The target is a DUF3291 domain-containing protein from Streptomyces.

Target sequence: MRQTIVRSPWQPGPRTGTSDGPALVSVTDFTADTFRQSWSVALAGLRLRRTWPVTPGAIGLWLWADPMRRRSGSVSVWTDEERLGEFIGRSDHVQIMRAHRGRGLLRSTAWESERFDMAGAWAHAHRFITEEHS

The starting binder, an 82-residue minibinder: HLSEEERAALRERLTTALANRAWMVLDGALMPYGAWKARDAAAGEEPDGESEEGRRVRRLGKTALTIILTLLALIIWVQDNL

Folding the sequences together gives this model.
């Protein structure tokens, strides 16, 4: 069966107006051990997504899922690496990571671009997401 | 008849539209049901846990799940046939 990546609409952050300048793109990919854990991660992602309009340094966000393969994750875009680091260290994000530690496999990648290109960022993220895993 | 390139573009457009609808249903109906269910489990043993509000929330959640599964099936069909 073909991989079926279901992408959310773009969720703007407070810095979306600077979107054609320098940016850091971060992709996360979580494979849950069970469908219950996959559901749990999806709910956590939706709760975080609701905070995106007030997340410092955020340009925007996509969530994505391949529900048949218990995979889900995010593509987040930031003004710089420091802002991503602050988000990763936020207590709600840390609690999500603690709750799912040892209950799946997490992959991630990040890259910087001098001029953010929304279509190009998704194309790069999608390639990472659909690449072979082991 | 459509060219390979036109077919691929249509496939992408339909998949995106269906995916957007699935995410809107997930965020607007299914996530609230999940949160309500988690709260109900934490509240424990209420003799009247089948309140009208609880029944309505469960029905909305089951409807949302059905819609999402239907949208996913349509996406698979589009990917396999276009």
């Amino acid at each position: 069966m073909r991989q079926t990546i279901v992408r959310s609409p773009w969720q703007p952050g407070p810095r979306t107006g600077t979107s054609d300048g320098p940016a850091l793109v971060s992709v996360t990919d979580f494979t849950a051990d069970t469908f219950r854990q996959s559901w749990s991660v999806a709910l956590a992602g939706l709760r975080l997504r609701r905070t995106w309009p007030v997340t410092p340094g955020a340009i925007g966000l996509w969530l994505w899922a391949d529900p048949m393969r218990r995979r889900s994750g995010s593509v987040s875009v930031w003004t710089d690496e420091e802002r991503l680091g602050e988000f990763i260290g936020r207590s709600d994000h840390v609690q999500i990571m603690r709750a799912h530690r040892g209950r799946g496999l997490l992959r991630s990648t990040a890259w910087e671009s001098e001029r953010f290109d929304m279509a190009g960022a998704w194309a790069h993220a999608h390639r990472f997401i659909t690449e072979e895993h082991s | 008849h459509l060219s390979e390139e036109e077919r691929a573009a249509l496939r992408e457009r339909l998949t995106t539209a269906l995916a957007n609808r699935a995410w809107m249903v997930l965020d607007g109906a299914l996530m609230p049901y999940g949160a309500w269910k988690a709260r109900d489990a934490a509240a424990g043993e209420e003799p009247d846990g089948e309140s009208e509000e609880g029944r309505r929330v469960r029905r909305l959640g089951k409807t949302a799940l059905t819609i999402i599964l239907t949208l996913l099936a349509l996406i698979i069909w589009v990917q396999d046939n276009l």

The site on the target combines a helix bearing hydrophobic side chains and arginines (W39, A42, L43, L46, R47, R50), a strand (L63 to D66), and loops (R2, T4, V6 to P9, P67, M68). All structures and binding effects described here come from computation rather than measurement.

Each variant is made from the best design so far, called the parent, and compared with it. Target residues are labelled as such below; all others belong to the binder.

## Variant 1

Would the L72F, Q79F variant bind better or worse than the starting design?

Prediction: Worse. In the parent, these helix 2 residues meet the loops, L72 against target P67 and Q79 against target R2. With phenylalanine at both, the binder cannot be placed reliably, so contacts do not explain the loss.

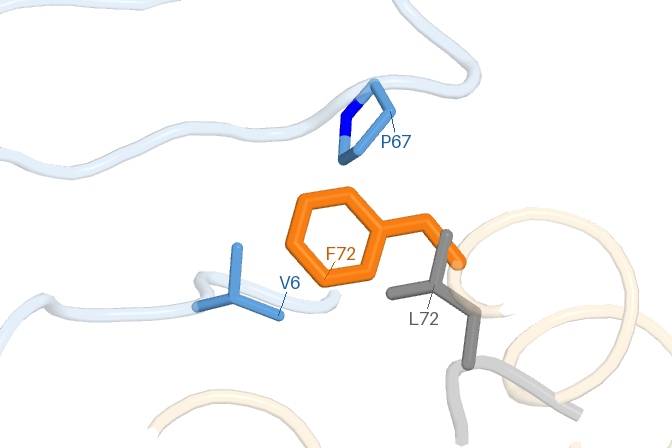
L72F near target V6 and P67, with the old side chain gray, the new one orange and target residues blue. In every panel, a dashed line is a polar contact in that particular model; the description keeps to bonds found in a majority of the models.

## Variant 2

Do N20W, W23Y, L26S and L72I together hurt or help binding?

Prediction: They hurt. The parent's W23, on helix 1, nestles among target V6 to P9, L46, L63 and W64, and hydrogen-bonds to the target V6 backbone. L26 rests on target W39 and L46. The variant's placement is uncertain; shrinking these side chains may cost hydrophobic contact, but no mutation is isolated.

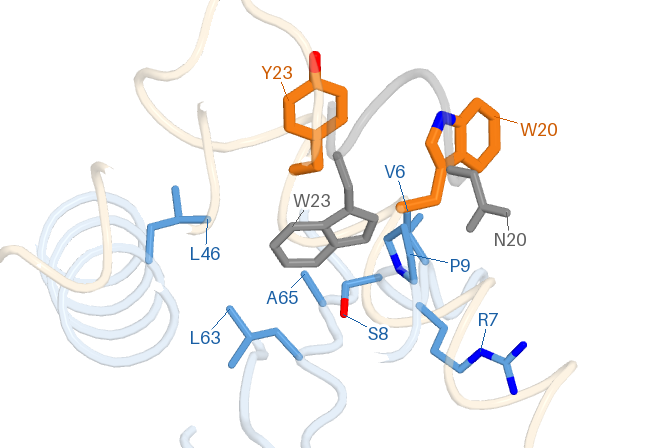
W23Y and N20W laid onto the parent's pose, with target V6 to P9, L46 and L63.

## Variant 3

Would one expect weaker binding with D27E, M31Q, K37E and I68V?

Prediction: No, comparable binding is expected, and the parent stays. The salt bridge from position 27 moves from target R50 to R49, plausibly a fair exchange. Q31 and E37 only graze the target, and V68 makes no lasting contact. L30 leaves target W39, while R11 approaches the like-charged target R2.

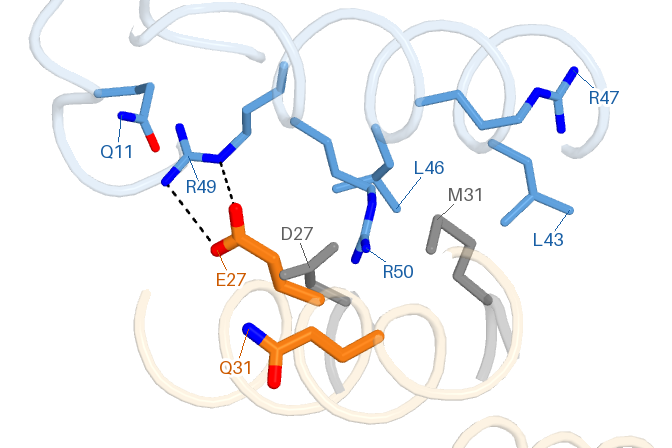
D27E and M31Q with target L46, R47, R49 and R50.

## Variant 4

Would the L72Y variant bind better or worse than the parent?

Prediction: Far better, and it becomes the parent. Where leucine met only target P67, tyrosine spans target V6, P67 and M68. Its ring probably covers these loops more fully, and its hydroxyl offers a hydrogen bond to exposed backbone. Elsewhere, I75 gains contact with target V6, and M31 with target R47.

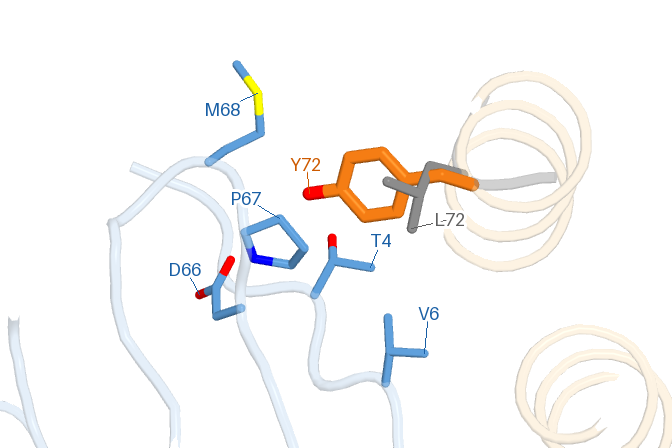
L72Y with target T4, V6, D66, P67 and M68.

## Variant 5

Is binding hurt or helped by N20W, L30I, M31W and Q79W?

Prediction: Hurt, severely. In the parent, N20 touches target P9, L30 and M31 lie against the target helix, and Q79 makes a backbone hydrogen bond with target R2. No dependable arrangement emerges for the variant. The bulky tryptophans may crowd the interface.

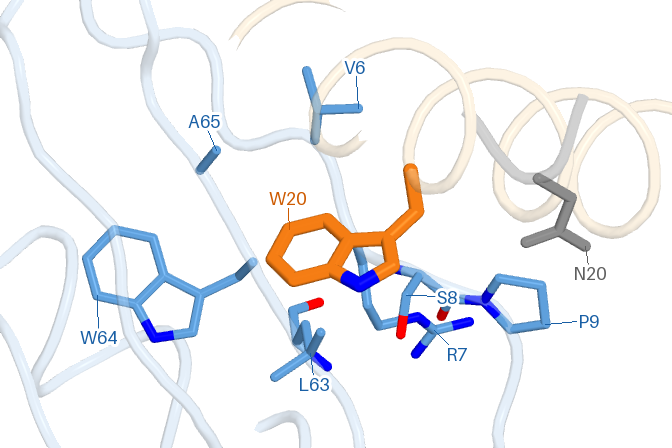
N20W laid onto the parent's pose, with target V6 to P9 and L63 to A65.

## Variant 6

Should the T16W, I76N variant bind less well than the parent?

Prediction: Yes, much weaker binding is expected. T16 only brushes target R7, and I76 target T4, so the old contacts hardly explain the drop, and the new ones are uncertain. Asparagine, a poor helix former, might unsettle helix 2.

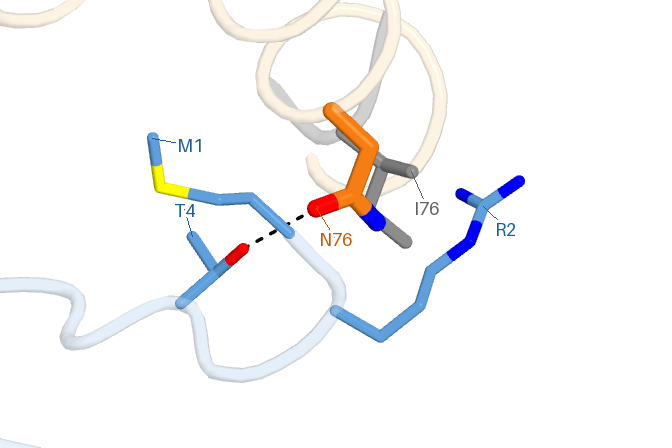
I76N with target M1, R2 and T4.

## Variant 7

Would the G34D, D80E variant bind the target better or worse than the parent?

Prediction: Far better, and both mutations are carried forward. G34, on helix 1, had no steady partner, whereas D34 forms salt bridges with target R47 and R50. L26 and L30 gain contact with target L43, and L30 with target L46 too. Against this, E80 gives up the salt bridge to target R2, W23 leaves target R7 and P9, and D27 loses a backbone hydrogen bond with target R50. An acid beside the arginines is the likeliest source of the gain, though G34D is not tested alone.

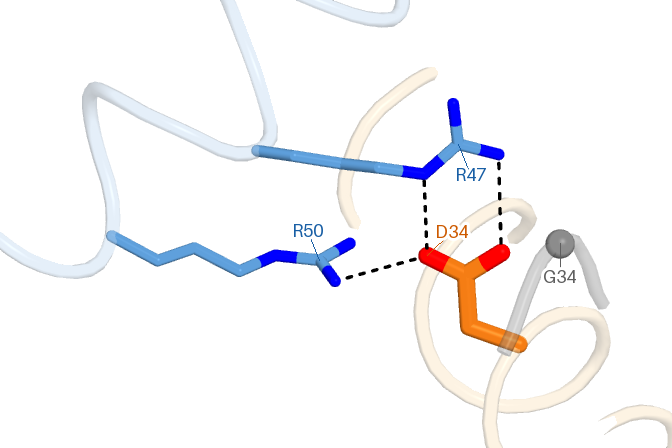
G34D with target R47 and R50, the old binder laid onto the new pose.

## Variant 8

Do W23Y and D27V hurt or help binding?

Prediction: They hurt greatly. The parent's W23 joins the target's loop, helix and strand, while D27 pairs with target R50. The variant has no trustworthy placement. Valine cannot form that salt bridge, and tyrosine probably cannot reproduce the indole's fit and hydrogen bond; either could account for the loss.

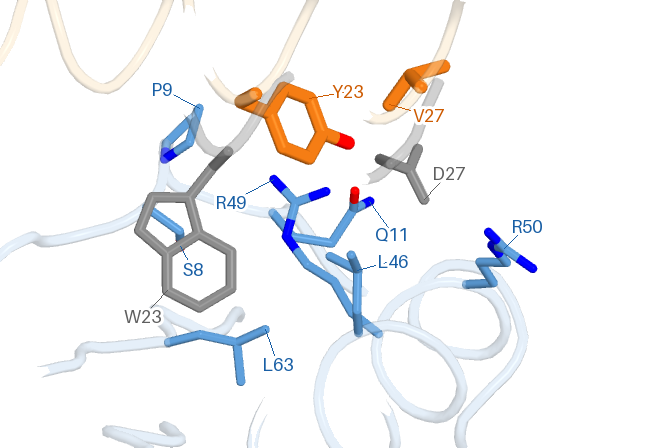
W23Y and D27V laid onto the parent's pose, with target S8, L46, R50 and L63.

## Variant 9

Would one anticipate weaker binding from L30E?

Prediction: Yes, far weaker. L30 lies against target L43, L46, R47 and R50. Glutamate trades that packing for a salt bridge to target R50, while D34 loses its own bridge to that arginine and D27 leaves target L46. The position appears to need a hydrophobic side chain, with another acid merely competing for an occupied partner.

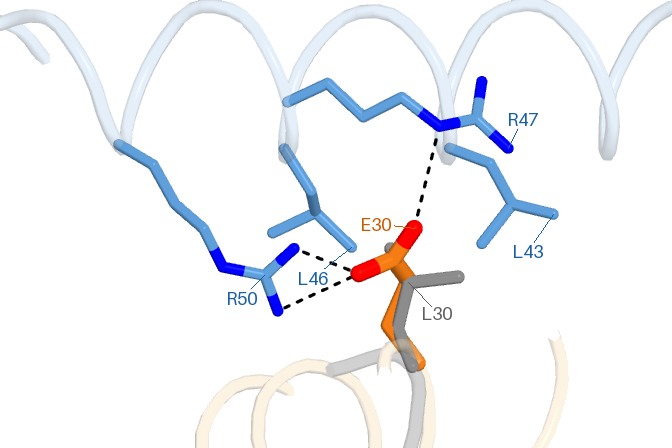
L30E with target L43, L46, R47 and R50.

## Variant 10

Would the T16E, A19D, L26V, Y72H variant bind better or worse?

Prediction: Far worse. In the parent, A19 and Y72 both touch target V6, Y72 hydrogen-bonds to the target M68 backbone, and L26 meets target W39, L43 and L46. The new interface is unresolved. A charge beside the target's valine and shorter side chains at 26 and 72 could all contribute.

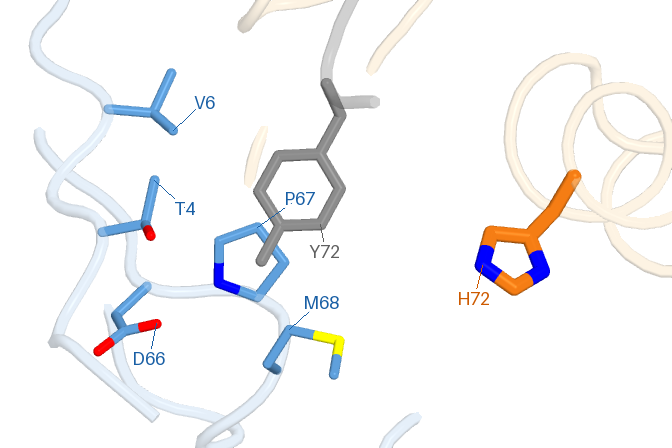
Y72H laid onto the parent's pose, with target V6, P67 and M68.

## Variant 11

Does combining N20H, M24N, D40A and E80D hurt or help?

Prediction: It helps, and this variant becomes the parent. H20 reaches target S8 as well as P9, and D80 restores the salt bridge to target R2. N24 only skims target P9, and position 40 still has no steady partner. The wider loop contact and recovered charge pair are plausible causes, but their effects cannot be separated.

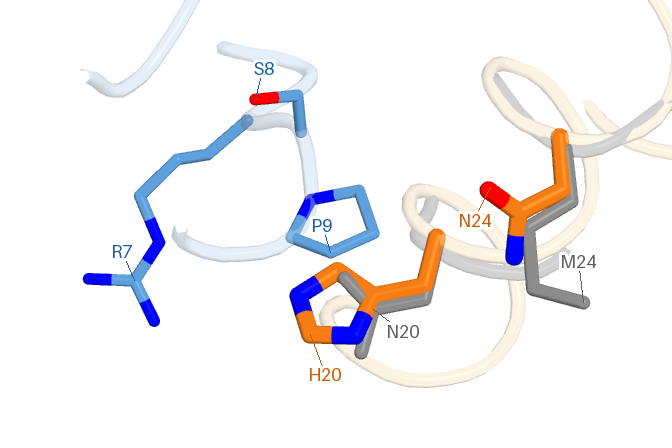
N20H and M24N with target R7, S8 and P9.

## Variant 12

Should A19E, H20I, W23F and Y72V weaken binding?

Prediction: Yes, much weaker binding is anticipated. The binder sits differently. Position 19 moves from target V6 to L43 and R47, I20 loses its loop contacts, F23 meets target R36 and W39, and V72 meets target W39 and L46. This suggests that the replaced residues collectively hold the binder against the loops.

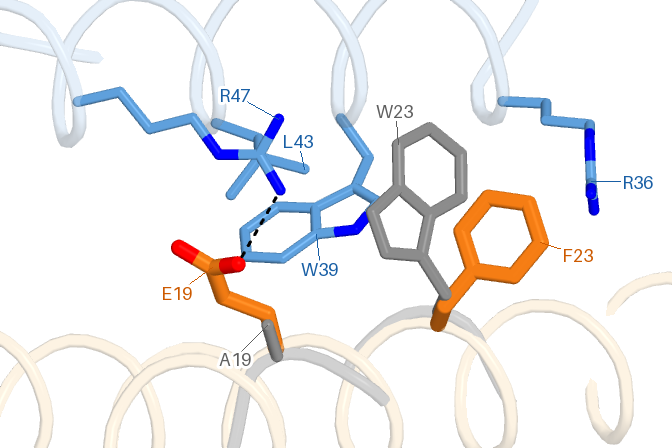
W23F and A19E with target R36, W39, L43 and R47, the old binder laid onto the new pose.

## Variant 13

Would the L26W, D27T variant bind better or worse than the parent?

Prediction: Far worse. The parent's L26 and D27 both touch target L46, and D27 bridges to target R50. How the variant sits is unclear. Tryptophan may be too large for the leucine's place, and threonine lacks the charge for the bridge.

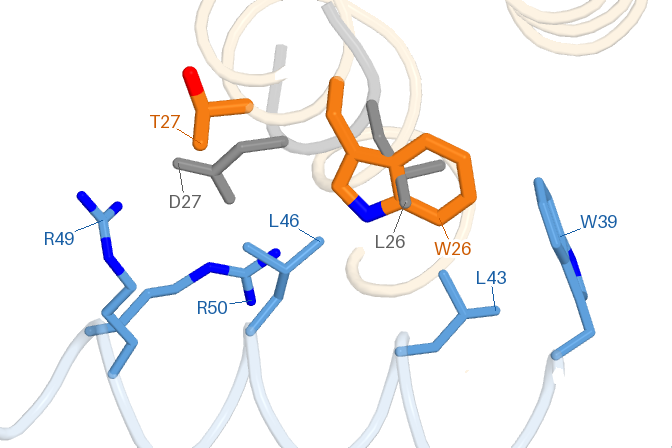
L26W and D27T laid onto the parent's pose, with target W39, L43, L46 and R50.

## Variant 14

Do L26S and D27E hurt or help binding?

Prediction: They hurt badly. No reliable complex is obtained. Since D27E keeps the charge and is tolerated within variant 3, suspicion falls on L26S: small, polar serine is unlikely to replace leucine against target W39, L43 and L46.

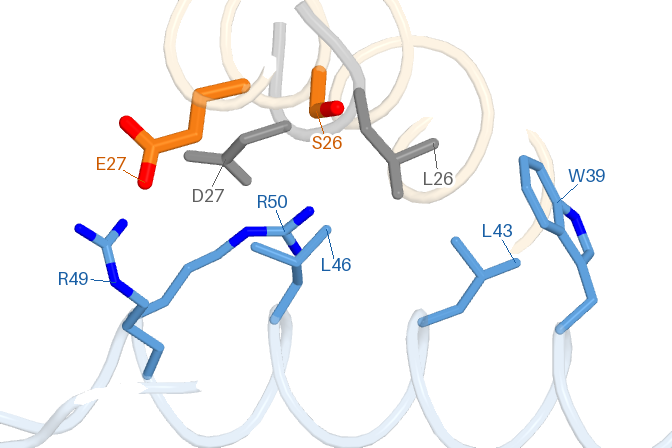
L26S and D27E laid onto the parent's pose, with target W39, L43, L46 and R50.

## Variant 15

Would one expect the D80A variant to bind less well?

Prediction: No, comparable binding is expected, and the parent is kept. The salt bridge to target R2 disappears, while I76 gains contact with target T4. The bridge seems either to add little or to be easily compensated, a reason for caution in crediting it for variant 11.

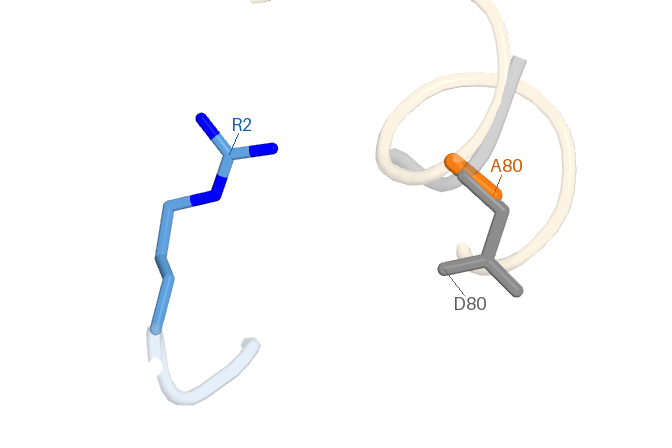
D80A with target R2.

## Variant 16

Would the N24L, D34W variant bind the target better or worse than the parent?

Prediction: Worse. L24 sits more firmly on target P9, but W34 only leans on target R47 and R50, where aspartate formed salt bridges. L30 also loses contact with both arginines. Charge pairing seems to suit position 34 better than bulk.

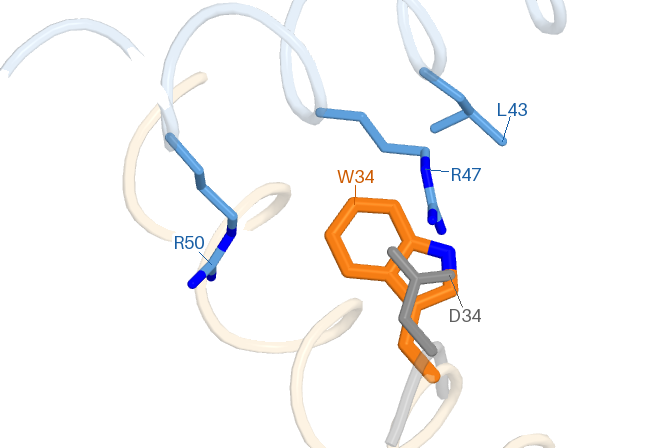
D34W with target L43, R47 and R50.

## Variant 17

Is binding hurt or helped by D27E, D34A, L65Q and Y72H?

Prediction: Hurt. E27 keeps the parent's contacts and Q65 settles against target W39. A34 touches target L43 but forfeits the salt bridges, and L30 slips off target R47 and R50. H72 hydrogen-bonds to the target T4 backbone and loses target M68. The losses at 34 and 72 probably outweigh the new contacts.

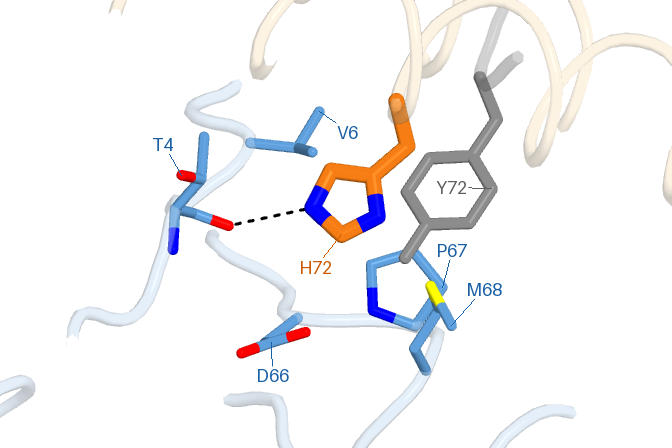
Y72H with target T4, V6, P67 and M68.

## Variant 18

Would one anticipate weaker binding from L30Y?

Prediction: Yes, far weaker. Leucine fits among target L43, L46, R47 and R50, whereas the tyrosine variant cannot be positioned with confidence. Taken with L30E, this suggests a snug hydrophobic site that suits neither an acid nor a large ring.

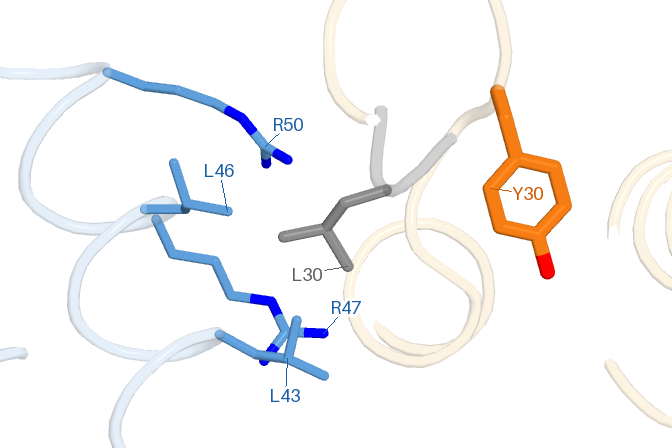
L30Y laid onto the parent's pose, with target L43, L46, R47 and R50.

## The best design

Variant 11 is the best overall, with a confidently modelled interface and far better predicted binding than the start. It carries N20H, M24N, G34D, D40A and L72Y; position 80 is back to its original aspartate.

Its sequence: HLSEEERAALRERLTTALAHRAWNVLDGALMPYDAWKARAAAAGEEPDGESEEGRRVRRLGKTALTIILTLYALIIWVQDNL

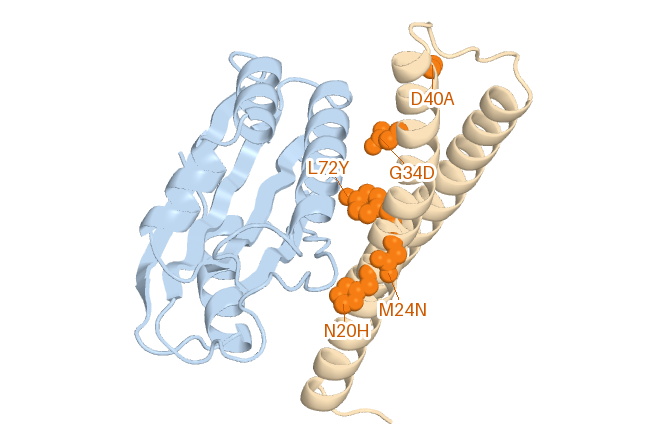
The whole final complex, with the target pale blue, the binder pale orange and side chains that differ from the start as orange spheres.

## What the target wants

Along binder helix 1, the predictions favor a hydrophobic stripe with acids beside it. W23 sits between the target's loop, helix and strand, hydrogen-bonding to the target V6 backbone. Leucines at 26 and 30 together cover target W39, L43 and L46. An acid at 27 pairs with target R50, and aspartate at 34 with target R47 and R50.

At the loops, they favor tyrosine at 72, against target V6, P67 and M68, with supporting contacts from A19, H20 and I75. The D80 salt bridge appears dispensable. The evidence is most direct for positions 30, 72 and 80, which are mutated alone; the rest is inferred from combinations.

The predictions argue against an acid or a large ring at 30, much smaller or larger side chains at 26, smaller rings at 23, acids at 19, and removing the charge at 27 or 34. Above all, they favor salt bridges added beside the hydrophobic contacts, with those contacts left intact.